An arginine on a short helix is our landmark today. It belongs to OsmE, a DNA-binding transcriptional activator from Pseudomonadaceae, and it sits between a glutamate and a small hydrophobic patch, with strands nearby. Our binder is an antibody Fv.

Here is the target: MFKRALYPLAAVLLLAGCASNVQNPVDRITYRDEPLVRDVEEGMTQERVLAIGGEPSSAGARTAAPGLCHDYILSRDGKQQPYYVSFDASGRVDGKGFLTCRQLEENQRNQRR

And here is the starting design: VH: QVQLVQSGAEVKKPGASVKVSCKASGYTFTDYGINWVRQAPRQGLEWMGMIFPYNGITRYAQKFKDRVTMTRDTSTSTVYMELSSLRSEDTAVYYCARMPLFSLSAGSKDYWGQGTLVTVSS VL: DIVMTQTPLSLSVTPGQPASISCRSSESLLKYSDISFLYWYLHKPGQPPQLLIYLASKRYSGVPDRFSGSGSGTDFTLKISRVEAEDVGVYYCMQAGKLPITFGGGTKVEIK

Co-folded model of the target and the binder:
């Protein structure tokens, strides 16, 4: 149930010639106890997120939407996983997920098409 | 209306401690960090540190880290700054402030307490 | 720590004349690739500091348009196109690109 469609989705994206970056649904289970995954919620301020997860690994102004995006690196059992937290123009969380900010921006540009 | 209201002026002797309070109102207390900035007579502004009321995490300027403690009480929406081992050069006006340090938007707001004069004299 | 150097230390300005204050940081203040975390405050005696300019060039709410900020990275300027009596005080640049937050030494603006 939780691992479905990962390979077919990637193949479909390659064939369409306009790839979307996809998240591995297993990562939600693997990293469920990470503070950023567990505790960050939509509408939170940057200052709350900073208190939860500390300084991001990198960050940038968004281009597909107004606001900011923070990149984090989650670690578990010697493995590393990118995790983003995005903020709207007023500095409140409007998304999070198992992608880099770059991958999120690519997806958002593709969806406007 | 957002307000930061500080405790009153204090006179202390060298070696004592002072604890200044800053009560926040008009916004969700745990959403924003509180900074402490001081100004000694004929001196510039000096950042001492900040606290995140959400979980109490602090960041201190190196100059003060061994003498300053910042705490908060979420039930009263109040932040405290305690400075120990006071010296005469600690005579200053101490401000708490919610500063727009993390926002890119024009809607970000800058709010300062009224200031607390701490006089350290023999 | 990032050192903020302001010049001049003081200005004596005839009312209605322009004023310009320079601020230089010892390190780049860029965050999020291209946004300079540089702020300008005015501190008048008996009042808390007042924010004038945030993110190098953006005027804070309620600040008159005779105030403008410019610069990026390490070199910044605050300009007052026509100084008025209410503009008297000490001006500070402040960086928030990196903790600890640091201020410039201040520029006292007086009316001549």

Numbering runs sequentially along each chain, with no antibody scheme. Every gain, loss or tie we discuss, like every structure, is computed rather than measured.

At the start, our arginine, target R48, forms a hydrogen bond with heavy T30 and a salt bridge with heavy D31. The second heavy-chain loop covers target L50, A51 and I52, while light Y32 lies against the strands.

## Variant 1: heavy Y32N

Heavy Y32N is predicted to weaken binding. In the first heavy loop, the tyrosine rests against target T45 and E47. The smaller asparagine reaches only E47, and heavy F102 loses its own contact with that glutamate, so the ring probably supports the local packing. We keep the starting design.

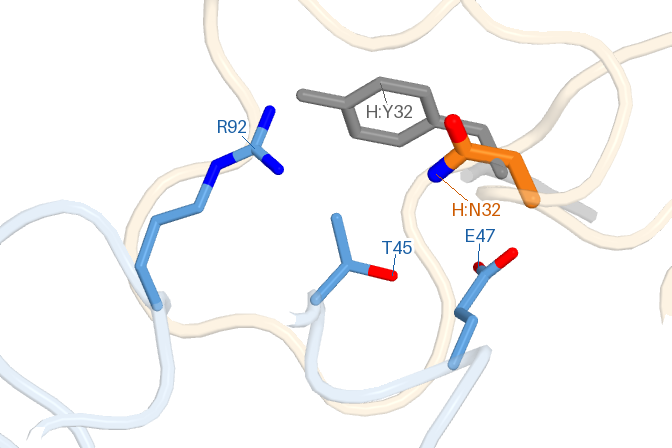
Heavy Y32N beside target T45, E47 and R92, with the old side chain gray, the new one orange and the target blue. The close-ups each come from a single predicted structure, whose polar contacts are dashed; the text follows the consensus of the predictions, so the two can differ.

## Variant 2: heavy I57K/light S33Y

The pair heavy I57K/light S33Y makes binding more likely, by the model. In the second heavy loop, isoleucine only grazes target A51, whereas lysine hydrogen-bonds to its backbone. In the first light loop, serine has no steady contact, and tyrosine just brushes target A59 and G60. Either mutation could be responsible, and both enter the running best.

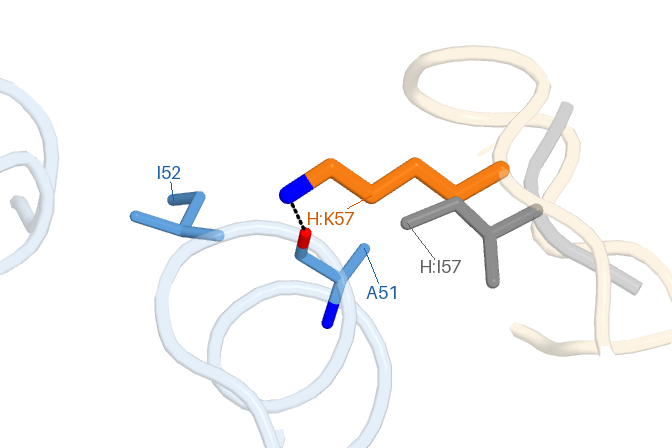
Heavy I57K beside target A51 and I52.

## Variant 3: heavy S105Q

With heavy S105Q, predicted binding is about the same. This serine in the third heavy loop touches target S90. Glutamine instead meets target A89 and hydrogen-bonds to the backbone of D88. That looks like an even trade, and we keep serine.

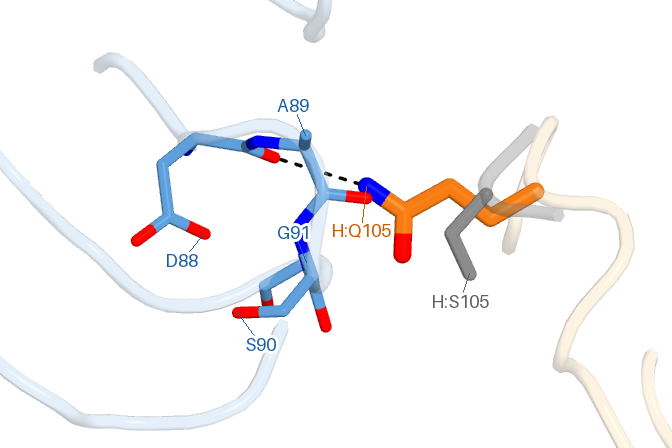
Heavy S105Q beside the target stretch from D88 to G91.

## Variant 4: heavy N55M

Heavy N55M is predicted to weaken binding greatly. The asparagine, in the second heavy loop, sits against target A51 and hydrogen-bonds to its backbone. With methionine, the model cannot place the antibody reliably, so we have no new contacts to read. Methionine's side chain cannot donate that bond, which is a plausible cause. Asparagine stays.

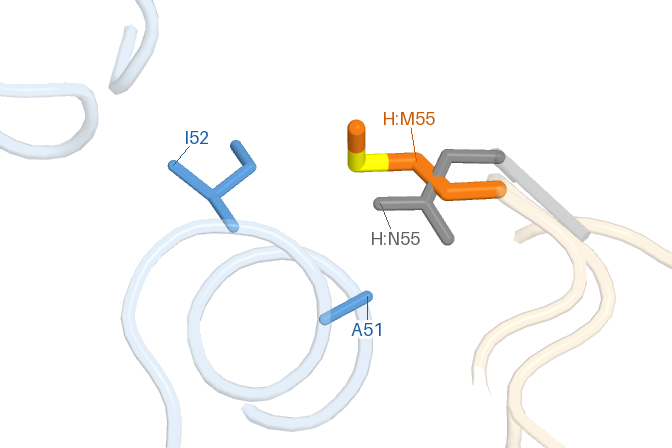
Heavy N55M near target A51 and I52.

## Variant 5: heavy D31E/light Y32F

Now take heavy D31E/light Y32F, which the model finds far less likely to bind. In the running best, heavy D31 forms salt bridges with target R48 and R92 and a backbone hydrogen bond with T45, while light Y32 touches target A59. The variant has no dependable pose. Glutamate keeps the charge but adds length, and phenylalanine drops a hydroxyl. We cannot separate their effects, and we keep neither.

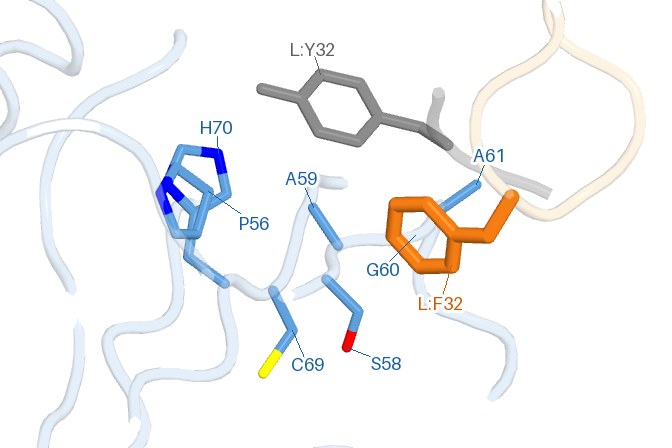
Light Y32F, laid onto the earlier design's pose, near target A59, G60 and H70.

## Variant 6: heavy Y54W

A large loss in predicted binding follows heavy Y54W. The tyrosine, also in the second heavy loop, lies against target R48 and I52, but with tryptophan no convincing complex emerges. Perhaps the double ring is too bulky for this face of the helix. We stay with tyrosine.

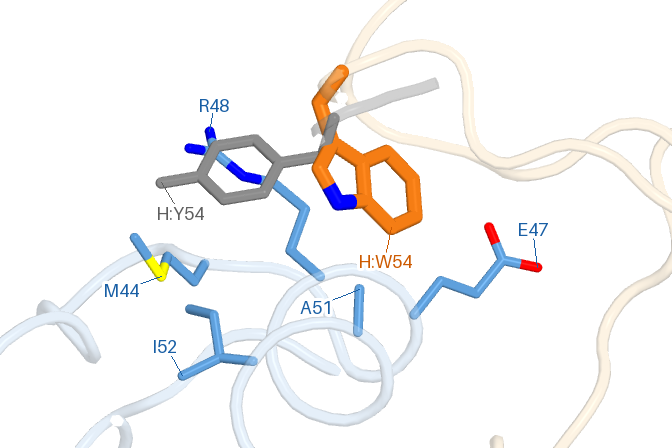
Heavy Y54W among target E47, R48, A51 and I52.

## Variant 7: heavy G33S

Heavy G33S is predicted to strengthen binding. Glycine makes a backbone hydrogen bond to target E47, while serine only skims that residue in this structure, so the contacts do not explain the gain. Serine might steady the first heavy loop, being less flexible than glycine, but that is conjecture. It joins the running best.

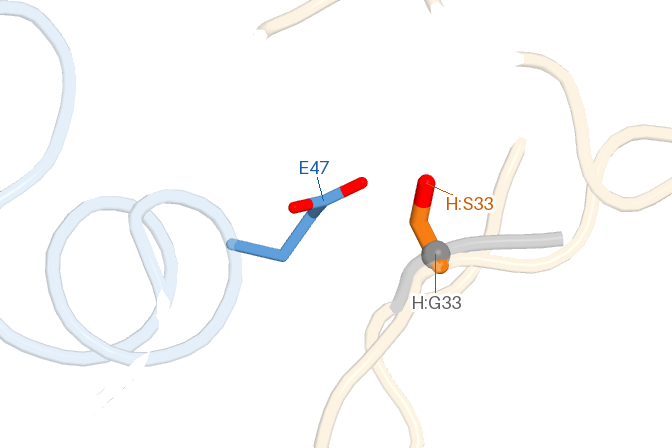
Heavy G33S next to target E47.

## Variant 8: heavy S33E

At the same position, heavy S33E leaves the design far less likely to bind, by the model. Serine's light touch on target E47 gives way to a complex too uncertain to interpret. A longer, negative side chain beside a target glutamate suggests both crowding and repulsion. Serine remains.

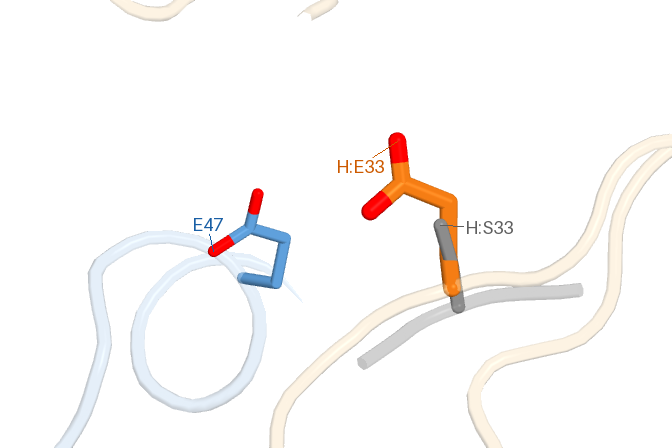
Heavy S33E next to target E47.

## Variant 9: heavy F52Y

Heavy F52Y leaves predicted binding essentially unchanged. From the second heavy loop, either ring covers target E47, L50 and A51, so there appears to be room for the hydroxyl. Elsewhere, light Y32 loses a hydrogen bond to target H70, with no evident net cost. We keep phenylalanine.

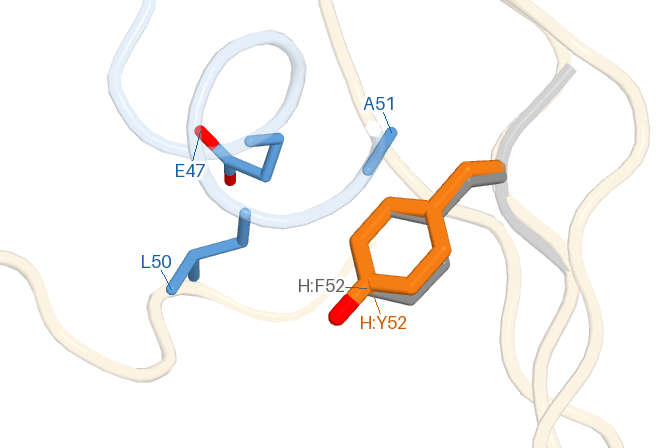
Heavy F52Y beside target E47, L50 and A51.

## Variant 10: heavy D31Q

The model expects heavy D31Q to weaken binding sharply. Aspartate engages target T45 and both arginines, R48 and R92, whereas the glutamine variant finds no reliable placement. A neutral amide cannot form salt bridges, and its extra length may also fit poorly. The running best keeps its aspartate.

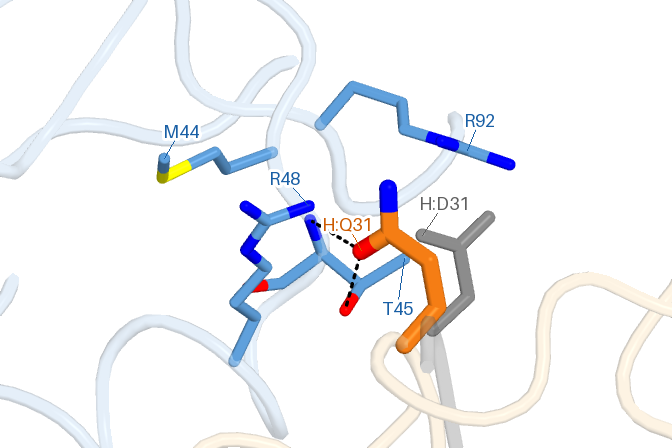
Heavy D31Q among target M44, T45, R48 and R92.

## Variant 11: heavy N55I

With heavy N55I, the design is much less likely to bind, by the model. Isoleucine still touches target A51 but gives up the hydrogen bond to its backbone. Heavy T30 also loses its hydrogen bonds to target R48, and heavy F52 comes away from target L50. A new salt bridge between light K31 and target E55 apparently cannot compensate, and we set the mutation aside.

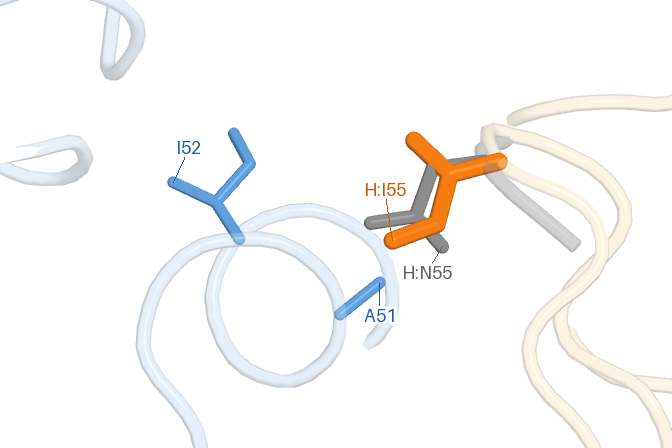
Heavy N55I near target A51 and I52.

## Variant 12: heavy S33H/N55Y

Together, heavy S33H/N55Y are predicted to weaken binding severely. Histidine makes a backbone hydrogen bond to target E47, which serine only skimmed. Tyrosine lies against target A51 and I52 but lacks asparagine's backbone bond.

Around target R48, heavy F52 gains a contact and heavy Y54 a hydrogen bond, while heavy T30 loses its hydrogen bonds and heavy D31 its salt bridge. Light K31 again pairs with target E55. The lost polar contacts may outweigh the new ones, though we cannot assign the effect to either mutation. Neither is kept.

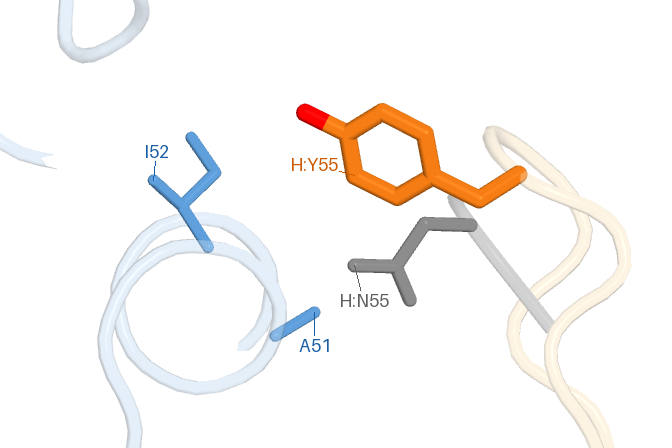
Heavy N55Y near target A51 and I52.

## Variant 13: light Y32I

Light Y32I makes the design more likely to bind, by the model. Tyrosine contacts target A59, G60 and L68 and hydrogen-bonds to H70. Isoleucine rests on target P56 instead, and its backbone bonds to the backbone of A59. Meanwhile, light Y33 settles against target P56 and A59, and heavy L104 reaches target A61. The smaller, branched side chain may let the loop lie closer along the strand. This becomes the running best.

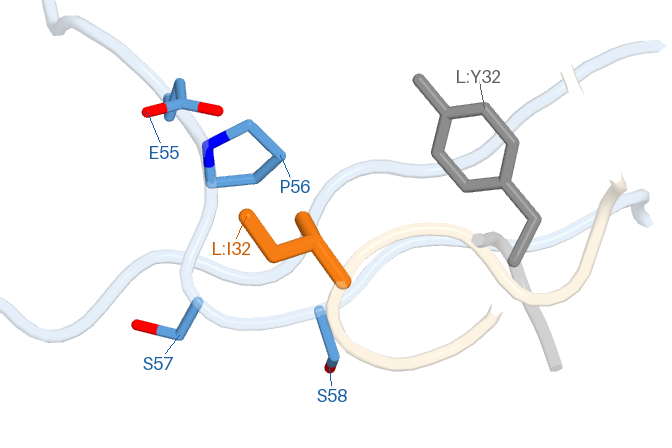
Light Y32I near target E55, P56, S57 and S58, with the old binder laid onto the new pose.

## Variant 14: heavy S33Y/light L99H

Predicted binding falls steeply with heavy S33Y/light L99H. In the running best, heavy S33 now hydrogen-bonds to target E47 through both backbone and side chain. Light L99, in the third light loop, touches target E55 and makes a backbone hydrogen bond to it. The variant yields no trustworthy structure. Either ring could disturb a close fit, and we carry neither forward.

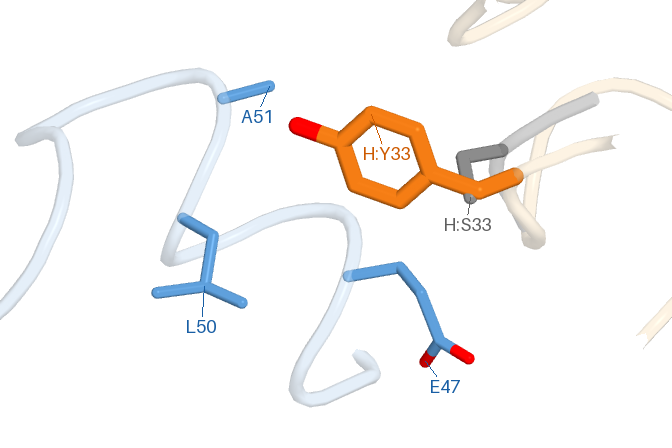
Heavy S33Y beside target E47, L50 and A51.

## Variant 15: heavy D31A

Heavy D31A is far less likely to bind, by the model. Alanine has no charge to replace aspartate's salt bridges with target R48 and R92, and the antibody's placement becomes uncertain. Since a short neutral residue fares poorly just as the longer glutamine does, the charge probably matters. Aspartate stays.

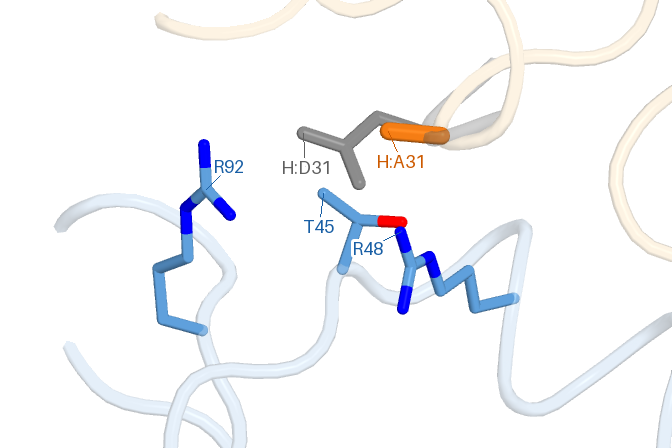
Heavy D31A, laid onto the earlier design's pose, near target T45, R48 and R92.

## Variant 16: heavy S105M

Heavy S105M makes little difference to predicted binding. Serine at this point scarcely reaches target A89, while methionine lies against both A89 and S90. Extra contact here seems to be worth little, so the running best is unchanged.

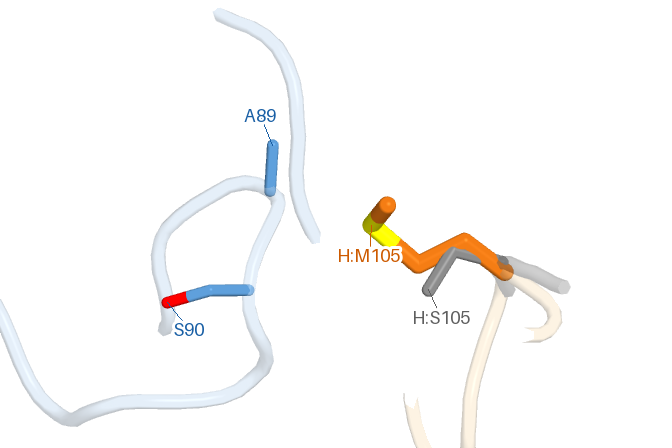
Heavy S105M beside target A89 and S90.

## Variant 17: heavy N55I

Heavy N55I, this time alongside light I32, is again predicted to weaken binding greatly. Isoleucine keeps the contact with target A51 and loses the backbone bond, while heavy Y32 gains a contact with target E47. The wider losses of variant 11 do not recur, which points to the missing hydrogen bond as the likely cause. We keep asparagine.

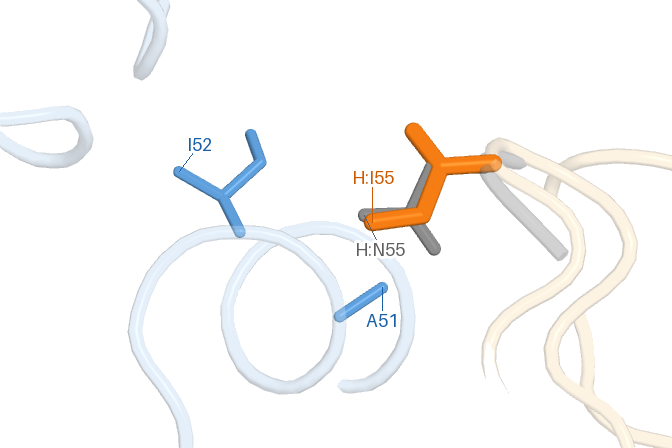
Heavy N55I with target A51 and I52.

## What the predictions favor

The overall best is variant 13, carrying heavy G33S/I57K and light Y32I/S33Y. By the model, it is far more likely to bind than the start, and its interface is predicted with confidence.

Here is its sequence: VH: QVQLVQSGAEVKKPGASVKVSCKASGYTFTDYSINWVRQAPRQGLEWMGMIFPYNGKTRYAQKFKDRVTMTRDTSTSTVYMELSSLRSEDTAVYYCARMPLFSLSAGSKDYWGQGTLVTVSS VL: DIVMTQTPLSLSVTPGQPASISCRSSESLLKIYDISFLYWYLHKPGQPPQLLIYLASKRYSGVPDRFSGSGSGTDFTLKISRVEAEDVGVYYCMQAGKLPITFGGGTKVEIK

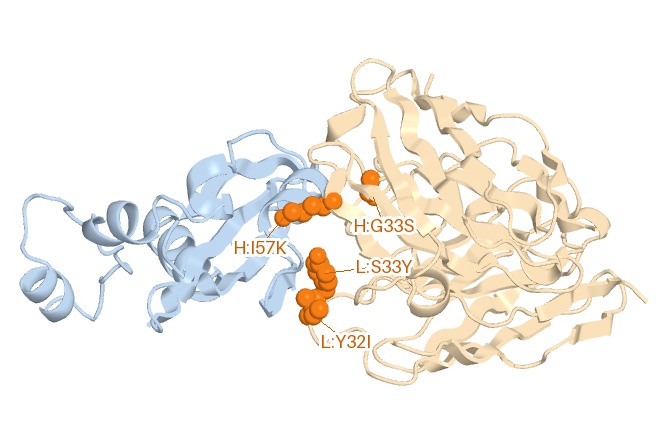
The whole final complex, with the target pale blue, the binder pale orange and the side chains that differ from the start as orange spheres.

So what does this target want? Along the helix, the predictions favor precisely placed polar groups: aspartate at heavy 31 for target R48 and R92, a small serine at heavy 33 for target E47, and asparagine at heavy 55 for the backbone of target A51. Aromatic rings surround them, with phenylalanine or tyrosine at heavy 52 and tyrosine at heavy 32 and 54.

Near target P56 and A59, they favor isoleucine over tyrosine at light 32, with the light loop pairing backbone to backbone with the strand. Heavy K57 and light Y33 are supported only as a pair, and heavy 105 accepts serine, glutamine or methionine about equally.

The predictions argue against neutralizing heavy 31, putting an acid at heavy 33, enlarging heavy 54 to tryptophan, or trading the hydrogen bond at heavy 55 for a hydrophobic side chain. Rings at heavy 33 also look risky, though we see them only in combination with other mutations.